Interviewer: The target is a chemotaxis protein from Betaproteobacteria: MTIQQTTPHLGLPLPHPDNSLEDDVPRIRAALAALDRKVEALDTLLHSDDLTLDTVQELVGAVKAARSDIGALNTLVAGQLAANSAAINTQLSSQDQRVAAQLTAISSLLYAGL

The starting minibinder is: SNESRELKREARQGMRNLDSVLDLADRKVEKIAESGKASDEEIAEARREIRETRADAREVFQNIIDLA

Co-folded model of the target and the binder:
Amino acid sequence: MTIQQTTPHLGLPLPHPDNSLEDDVPRIRAALAALDRKVEALDTLLHSDDLTLDTVQELVGAVKAARSDIGALNTLVAGQLAANSAAINTQLSSQDQRVAAQLTAISSLLYAGL
Amino acid sequence: SNESRELKREARQGMRNLDSVLDLADRKVEKIAESGKASDEEIAEARREIRETRADAREVFQNIIDLA
């Protein structure tokens, strides 16, 4: 079962370390789409010619909400990236150990033939 | 894979779209500053928030690209 968490302000789907990357790719794509919708809403606000103090306060509020949710998304994406890098490094170390064992076995056979 | 390529493309496009909107936001903040309708502190806060959102977003988009 895919764990489905979202950010509190924009509802951005979050990846989760207990999910597979394959299951989380659609969630990351959905988060990008939700960010794009927020960007479109900001674009609409900014095309208004209403240059008032209320407009500055509204802009700052929208930017702060976006920053908070982007920060939460980044923490989990960076965590996934770190976990993925660690798994790759473990796999490479295991392959190096297999190659070293194969070379040791080959060397032993060559010495025995001498 | 196609999924990895699509995710990278979507992240790069998302970054470009956000940069464009934040550039427009910067221009609007400068117009408000010229109008005198907001305090210097409100303008400085708006500039800082836009700058920091751009930086945070760039990190997310790059991390998504690196993950894919």
């Amino acid at each position: 079962m895919t764990i489905q968490q979202t950010t509190p302000h924009l509802g951005l789907p979050l990846p989760h370390p207990d999910n597979s990357l394959e299951d989380d790719v659609p969630r990351i794509r959905a988060a990008l789409a939700a960010l794009d919708r927020k960007v479109e809403a900001l674009d609409t606000l900014l095309h208004s010619d209403d240059l008032t103090l209320d407009t500055v306060q509204e802009l700052v509020g929208a930017v702060k909400a976006a920053r908070s949710d982007i920060g939460a998304l980044n923490t989990l994406v960076a965590g996934q990236l770190a976990a993925n890098s660690a798994a790759i490094n473990t796999q490479l170390s295991s392959q190096d150990q297999r190659v070293a064992a194969q070379l040791t076995a080959i060397s032993s056979l060559l010495y025995a033939g001498l | 894979s196609n999924e990895s390529r699509e995710l990278k493309r979507e992240a790069r496009q998302g970054m470009r779209n956000l940069d464009s909107v934040l550039d427009l936001a910067d221009r609007k903040v400068e117009k408000i500053a010229e109008s005198g309708k907001a305090s210097d502190e409100e303008i400085a806060e708006a500039r800082r928030e836009i700058r920091e959102t751009r930086a945070d977003a760039r990190e997310v988009f790059q991390n998504i690209i690196d993950l894919a």

Designer: All structures and outcomes here come from computational predictions of the interface, not measurements.

Interviewer: Would the binder carrying L7Y+A57E outcompete the starting design?

Designer: No, it is predicted to lose. Y7 adds target V25 to its contacts with I28 and R29, but binder E3 loses its salt bridge to R29. E57, like alanine, lies against target I70, where a charge may be costly.

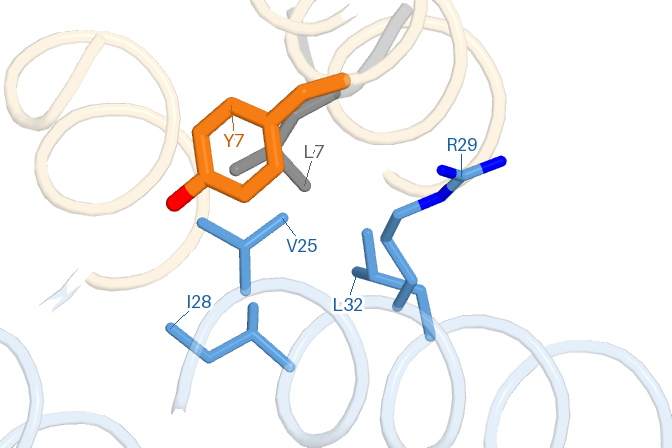
L7Y near target V25, I28 and R29, with the old side chain gray, the new one orange and target residues blue. The close-ups each come from a single predicted structure, whose polar contacts are dashed; a bond that most other predictions lack is treated as absent in the text.

Interviewer: Could N17A+I64W cost the binder some grip?

Designer: Yes, the predicted grip loosens greatly. In the incumbent, N17 hydrogen-bonds to target D36, and I64 nestles among target I28, L32 and V77. Tryptophan may be too bulky there, but the variant cannot be placed reliably.

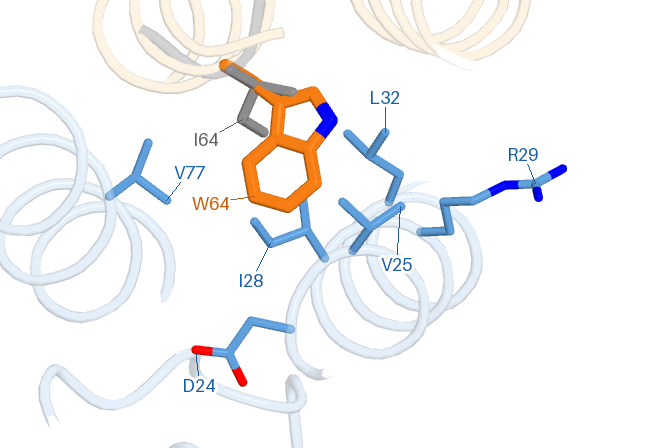
I64W laid onto the earlier design's pose, near target I28, L32 and V77.

Interviewer: Is L18M+E52L a stronger or weaker binder than the incumbent?

Designer: Stronger, as modelled, so it becomes the incumbent. M18, on the first helix, keeps the contact with target V39. On the second, L52 gives up a salt bridge to target R67 but still rests against it, perhaps suiting arginine's hydrocarbon stem. Binder T53 also gains target V63.

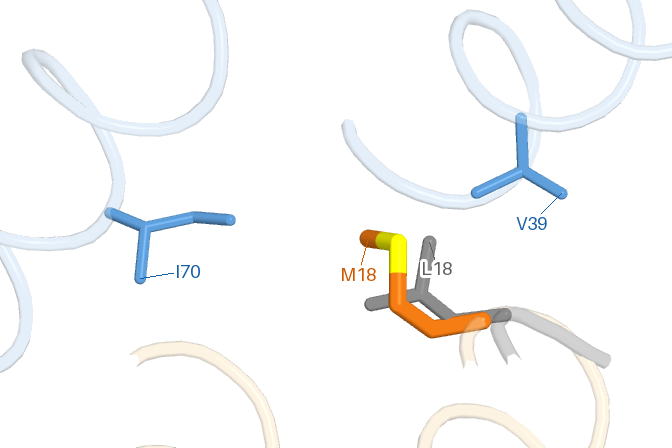
L18M near target V39 and I70.

Interviewer: Would K28L+L52E count as affinity-maturing?

Designer: No, it sharply erodes predicted affinity and leaves the pose uncertain. The incumbent's K28 touches target L46 and hydrogen-bonds to the backbone of S48 and D50. A leucine side chain cannot form such bonds, though undoing L52 may also contribute.

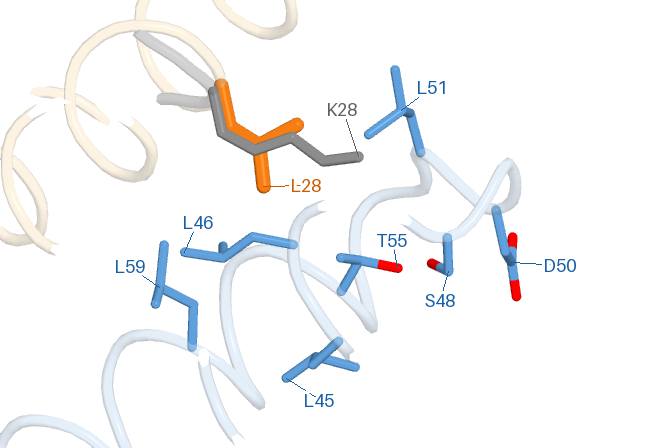
K28L near target L46, S48 and D50.

Interviewer: Does L24E+D66P make it bind better?

Designer: No, computed binding is far worse, with no dependable pose. Glutamate replaces a leucine lying against target L46 and H47. Proline replaces the aspartate beside target L81 and could distort the end of the second helix.

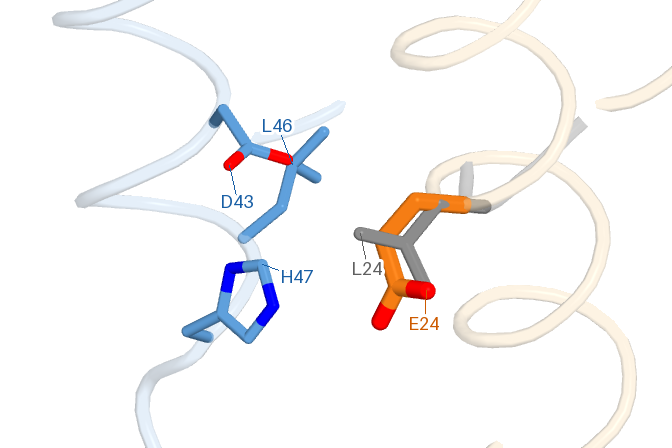
L24E near target D43, L46 and H47.

Interviewer: Is E3K+V60S expected to increase affinity?

Designer: No, a large decrease is expected. In the incumbent, E3 only grazes target V25 and R29, whereas V60 sits against target I70, L73 and N74. Losing that nonpolar packing seems the likelier cause, although no trustworthy pose confirms it.

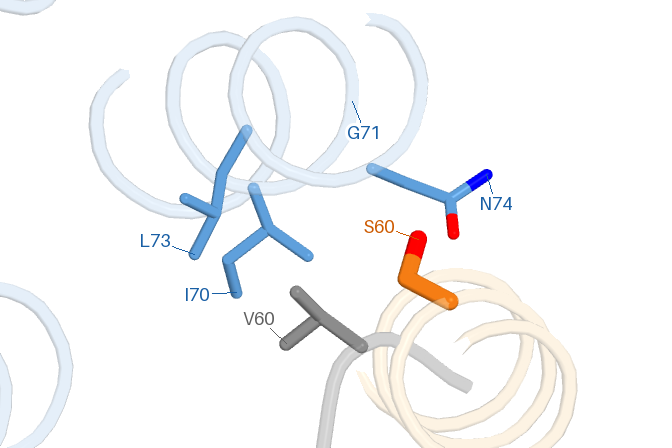
V60S near target I70, L73 and N74.

Interviewer: Would A25Y+L67Y outcompete the incumbent?

Designer: No, it is predicted to lose heavily. Binder A25 meets target L46, while L67 fits against target L21, Q80 and L81. Either tyrosine might crowd its site, but the variant's placement is unresolved.

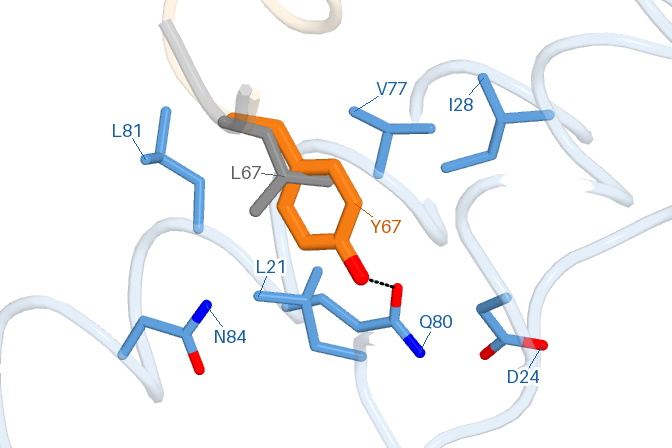
L67Y near target L21, Q80 and L81.

Interviewer: Could K28N+L67H loosen the grip?

Designer: Yes, the modelled grip is much looser. The shorter N28 loses lysine's bonds to the target backbone, and H67 keeps target L81 but loses L21 and Q80. Binder E59 also parts from target N74, and I64 from target I28. Either mutation could be responsible.

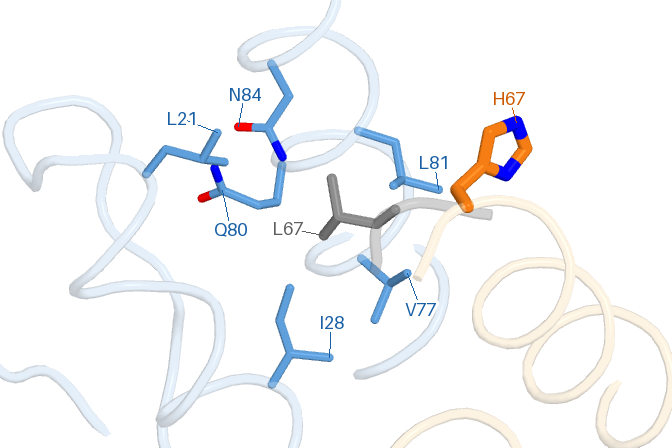
L67H near target L21, Q80 and L81.

Interviewer: Is K37G+E45L stronger or weaker than the incumbent?

Designer: Stronger in the prediction, and both mutations carry forward. In the binder's loop, G37 trades lysine's contact with target L51 for a backbone-to-backbone hydrogen bond with L53, perhaps through glycine's flexibility. L45 stays against target V60, a fitting nonpolar partner, while surrendering the salt bridge to target K64. Binder K28 and V29 both gain target L59.

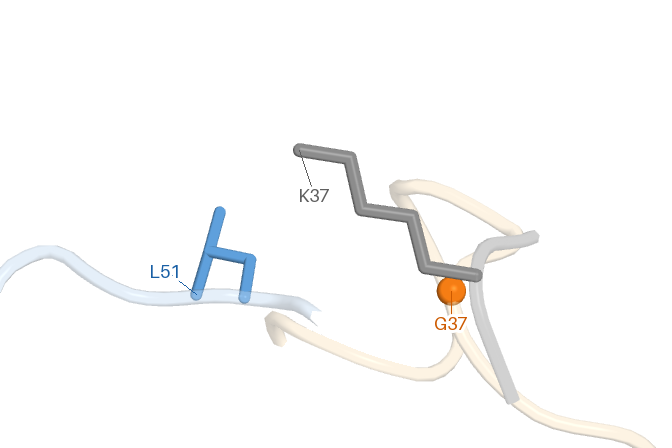
K37G near target L51, with the old binder laid onto the new pose.

Interviewer: Would V29E+L52A mature affinity?

Designer: No, predicted affinity falls steeply. E29 loses valine's contact with target L59, plausibly because a charge suits that leucine poorly, and binder I32 lets go of target L51. A52 still touches target R67, with less surface to offer.

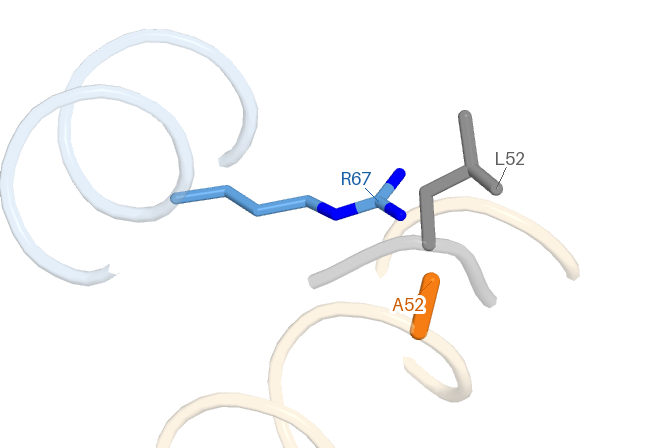
L52A beside target R67.

Interviewer: Does R5S+V60S improve binding?

Designer: No, modelled binding is much worse. Binder position 5 makes no lasting contact either way, while S60 retains target N74 but loses I70 and L73. Both designs containing V60S fare badly, suggesting this patch needs a nonpolar partner.

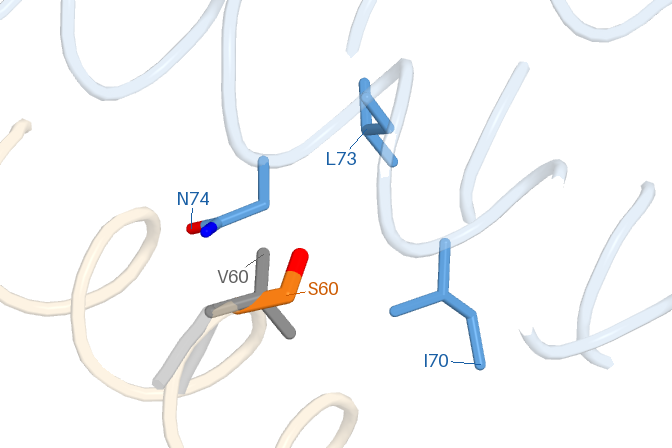
V60S beside target I70, L73 and N74.

Interviewer: Is E3R+N17M expected to raise affinity?

Designer: No, a large drop is expected. Neither original residue holds a steady contact in the incumbent. R3 now brushes target V25, and M17 reaches target V39 and E40. However, binder M18 loses target L35, and K28 loses hydrogen bonds to target S48 and D50, which may outweigh the gains.

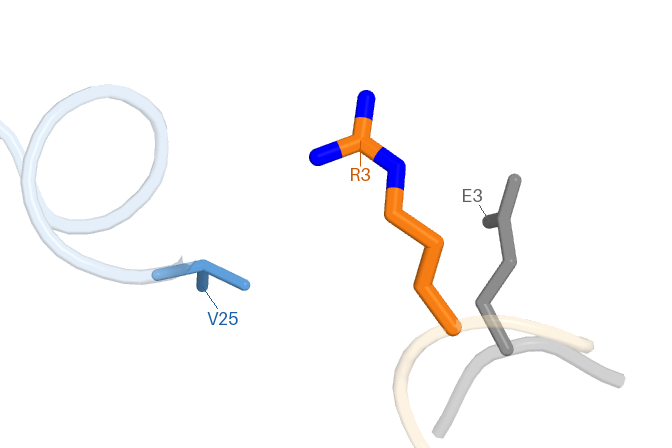
E3R near target V25, with the old binder laid onto the new pose.

Interviewer: Could A46W+N63I cost some grip?

Designer: Yes, a great deal by prediction, and no convincing pose emerges. Binder A46 skims target V56 and V60, where tryptophan may not fit. Isoleucine also cannot reproduce the hydrogen bond from N63 to target N74.

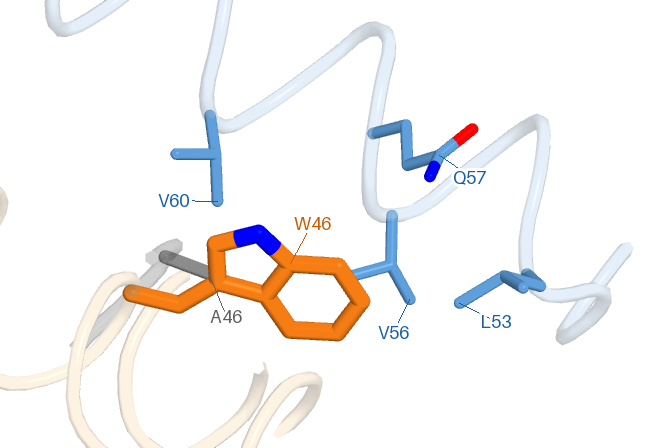
A46W near target L53, V56, Q57 and V60.

Interviewer: Is G37K+A44K a stronger or weaker binder?

Designer: Weaker, as computed. K37 loses glycine's backbone bond to target L53 and makes only glancing contact with it and L51. Binder position 44 stays uninvolved, so the loop mutation is the likelier cause.

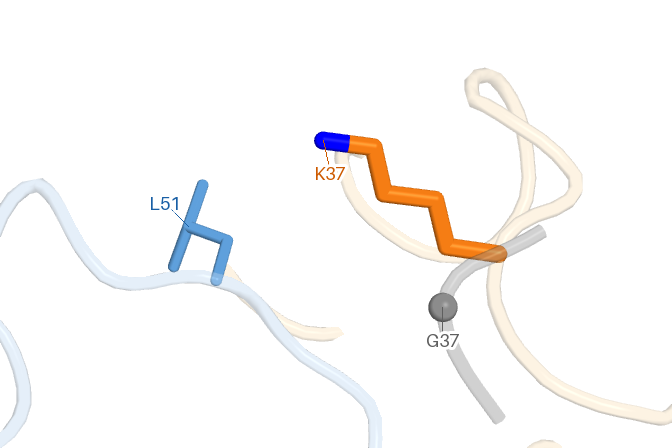
G37K near target L51.

Interviewer: Would V21F+E42D+L52E+F61Y be affinity-maturing?

Designer: No, predicted affinity declines. F21 extends valine's contacts with target V39 and L42 to L46 and V63, and Y61 gains target L32. D42 swaps contact with target L53 for a hydrogen bond to Q57, and E52 restores the salt bridge to target R67. Binder A25 and K28 lose target L46, but the contacts do not clearly explain the decline.

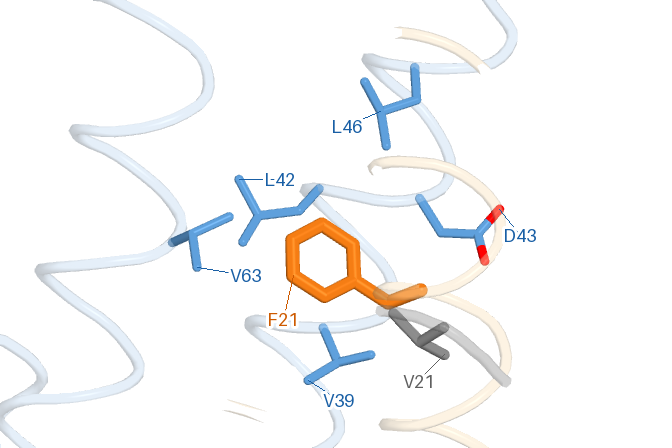
V21F near target V39, L42, L46 and V63.

Interviewer: Does V21F+E42D+I43V+F61Y make it bind better?

Designer: Yes, predicted binding goes up, making this the incumbent. F21 reaches beyond target V39 and L42 to D43, L46 and L59. Y61 gains target L32, D42 stays on target L53, and V43 loses isoleucine's faint contact with target V56. Binder E3 and L7 regain target R29. This design differs from the previous one only in keeping L52 and adding I43V. Since V43 makes no steady contact, L52 is the likelier explanation.

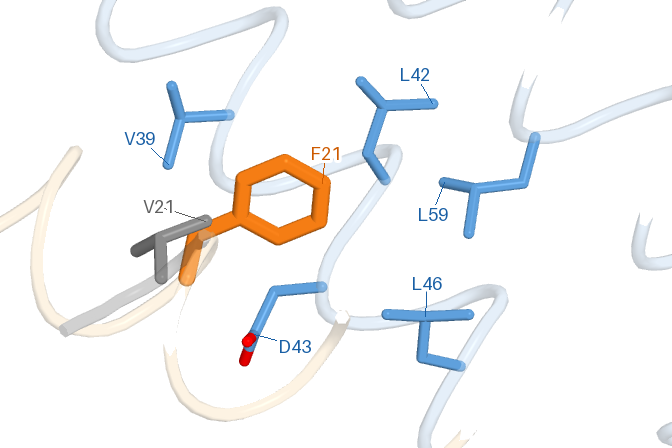
V21F near target V39, L42, D43, L46 and L59.

Interviewer: Which design is best overall?

Designer: That one, carrying L18M+V21F+K37G+E42D+I43V+E45L+E52L+F61Y. It has a confidently modelled interface and is predicted to bind far better than the start. Its sequence is: SNESRELKREARQGMRNMDSFLDLADRKVEKIAESGGASDEDVALARREIRLTRADAREVYQNIIDLA

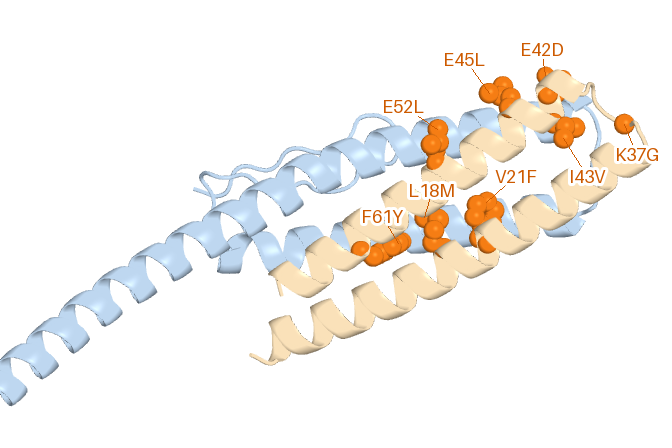
The final complex, with the target pale blue, the binder pale orange and side chains that differ from the start as orange spheres.

Interviewer: What does this target want from a binder?

Designer: The predictions favor a long, mostly nonpolar face. On the binder's first helix, that means L7 against target V25 and I28, M18 and aromatic F21 around target V39, L24 on target L46, and I32 against target L51 and V56. On the second, it means L45 on target V60, L52 along target R67, V60 against target I70 and L73, Y61 and I64 at target L32, and L67 by target L21 and L81.

The favored design also has glycine at loop position 37 and polar partners along the interface: acidic E3 and E10 for target R29, E49 and D56 for target R67, long, basic K28 for the target loop around D49, and hydrogen-bonding E59 and N63 for target N74.

Because mutations come in groups, individual blame is tentative. Still, the predictions argue against serine at binder position 60, glutamate at 24, 29, 52 or 57, bulky rings at 25, 46, 64 or 67, proline at 66, and replacing K28 with leucine or asparagine.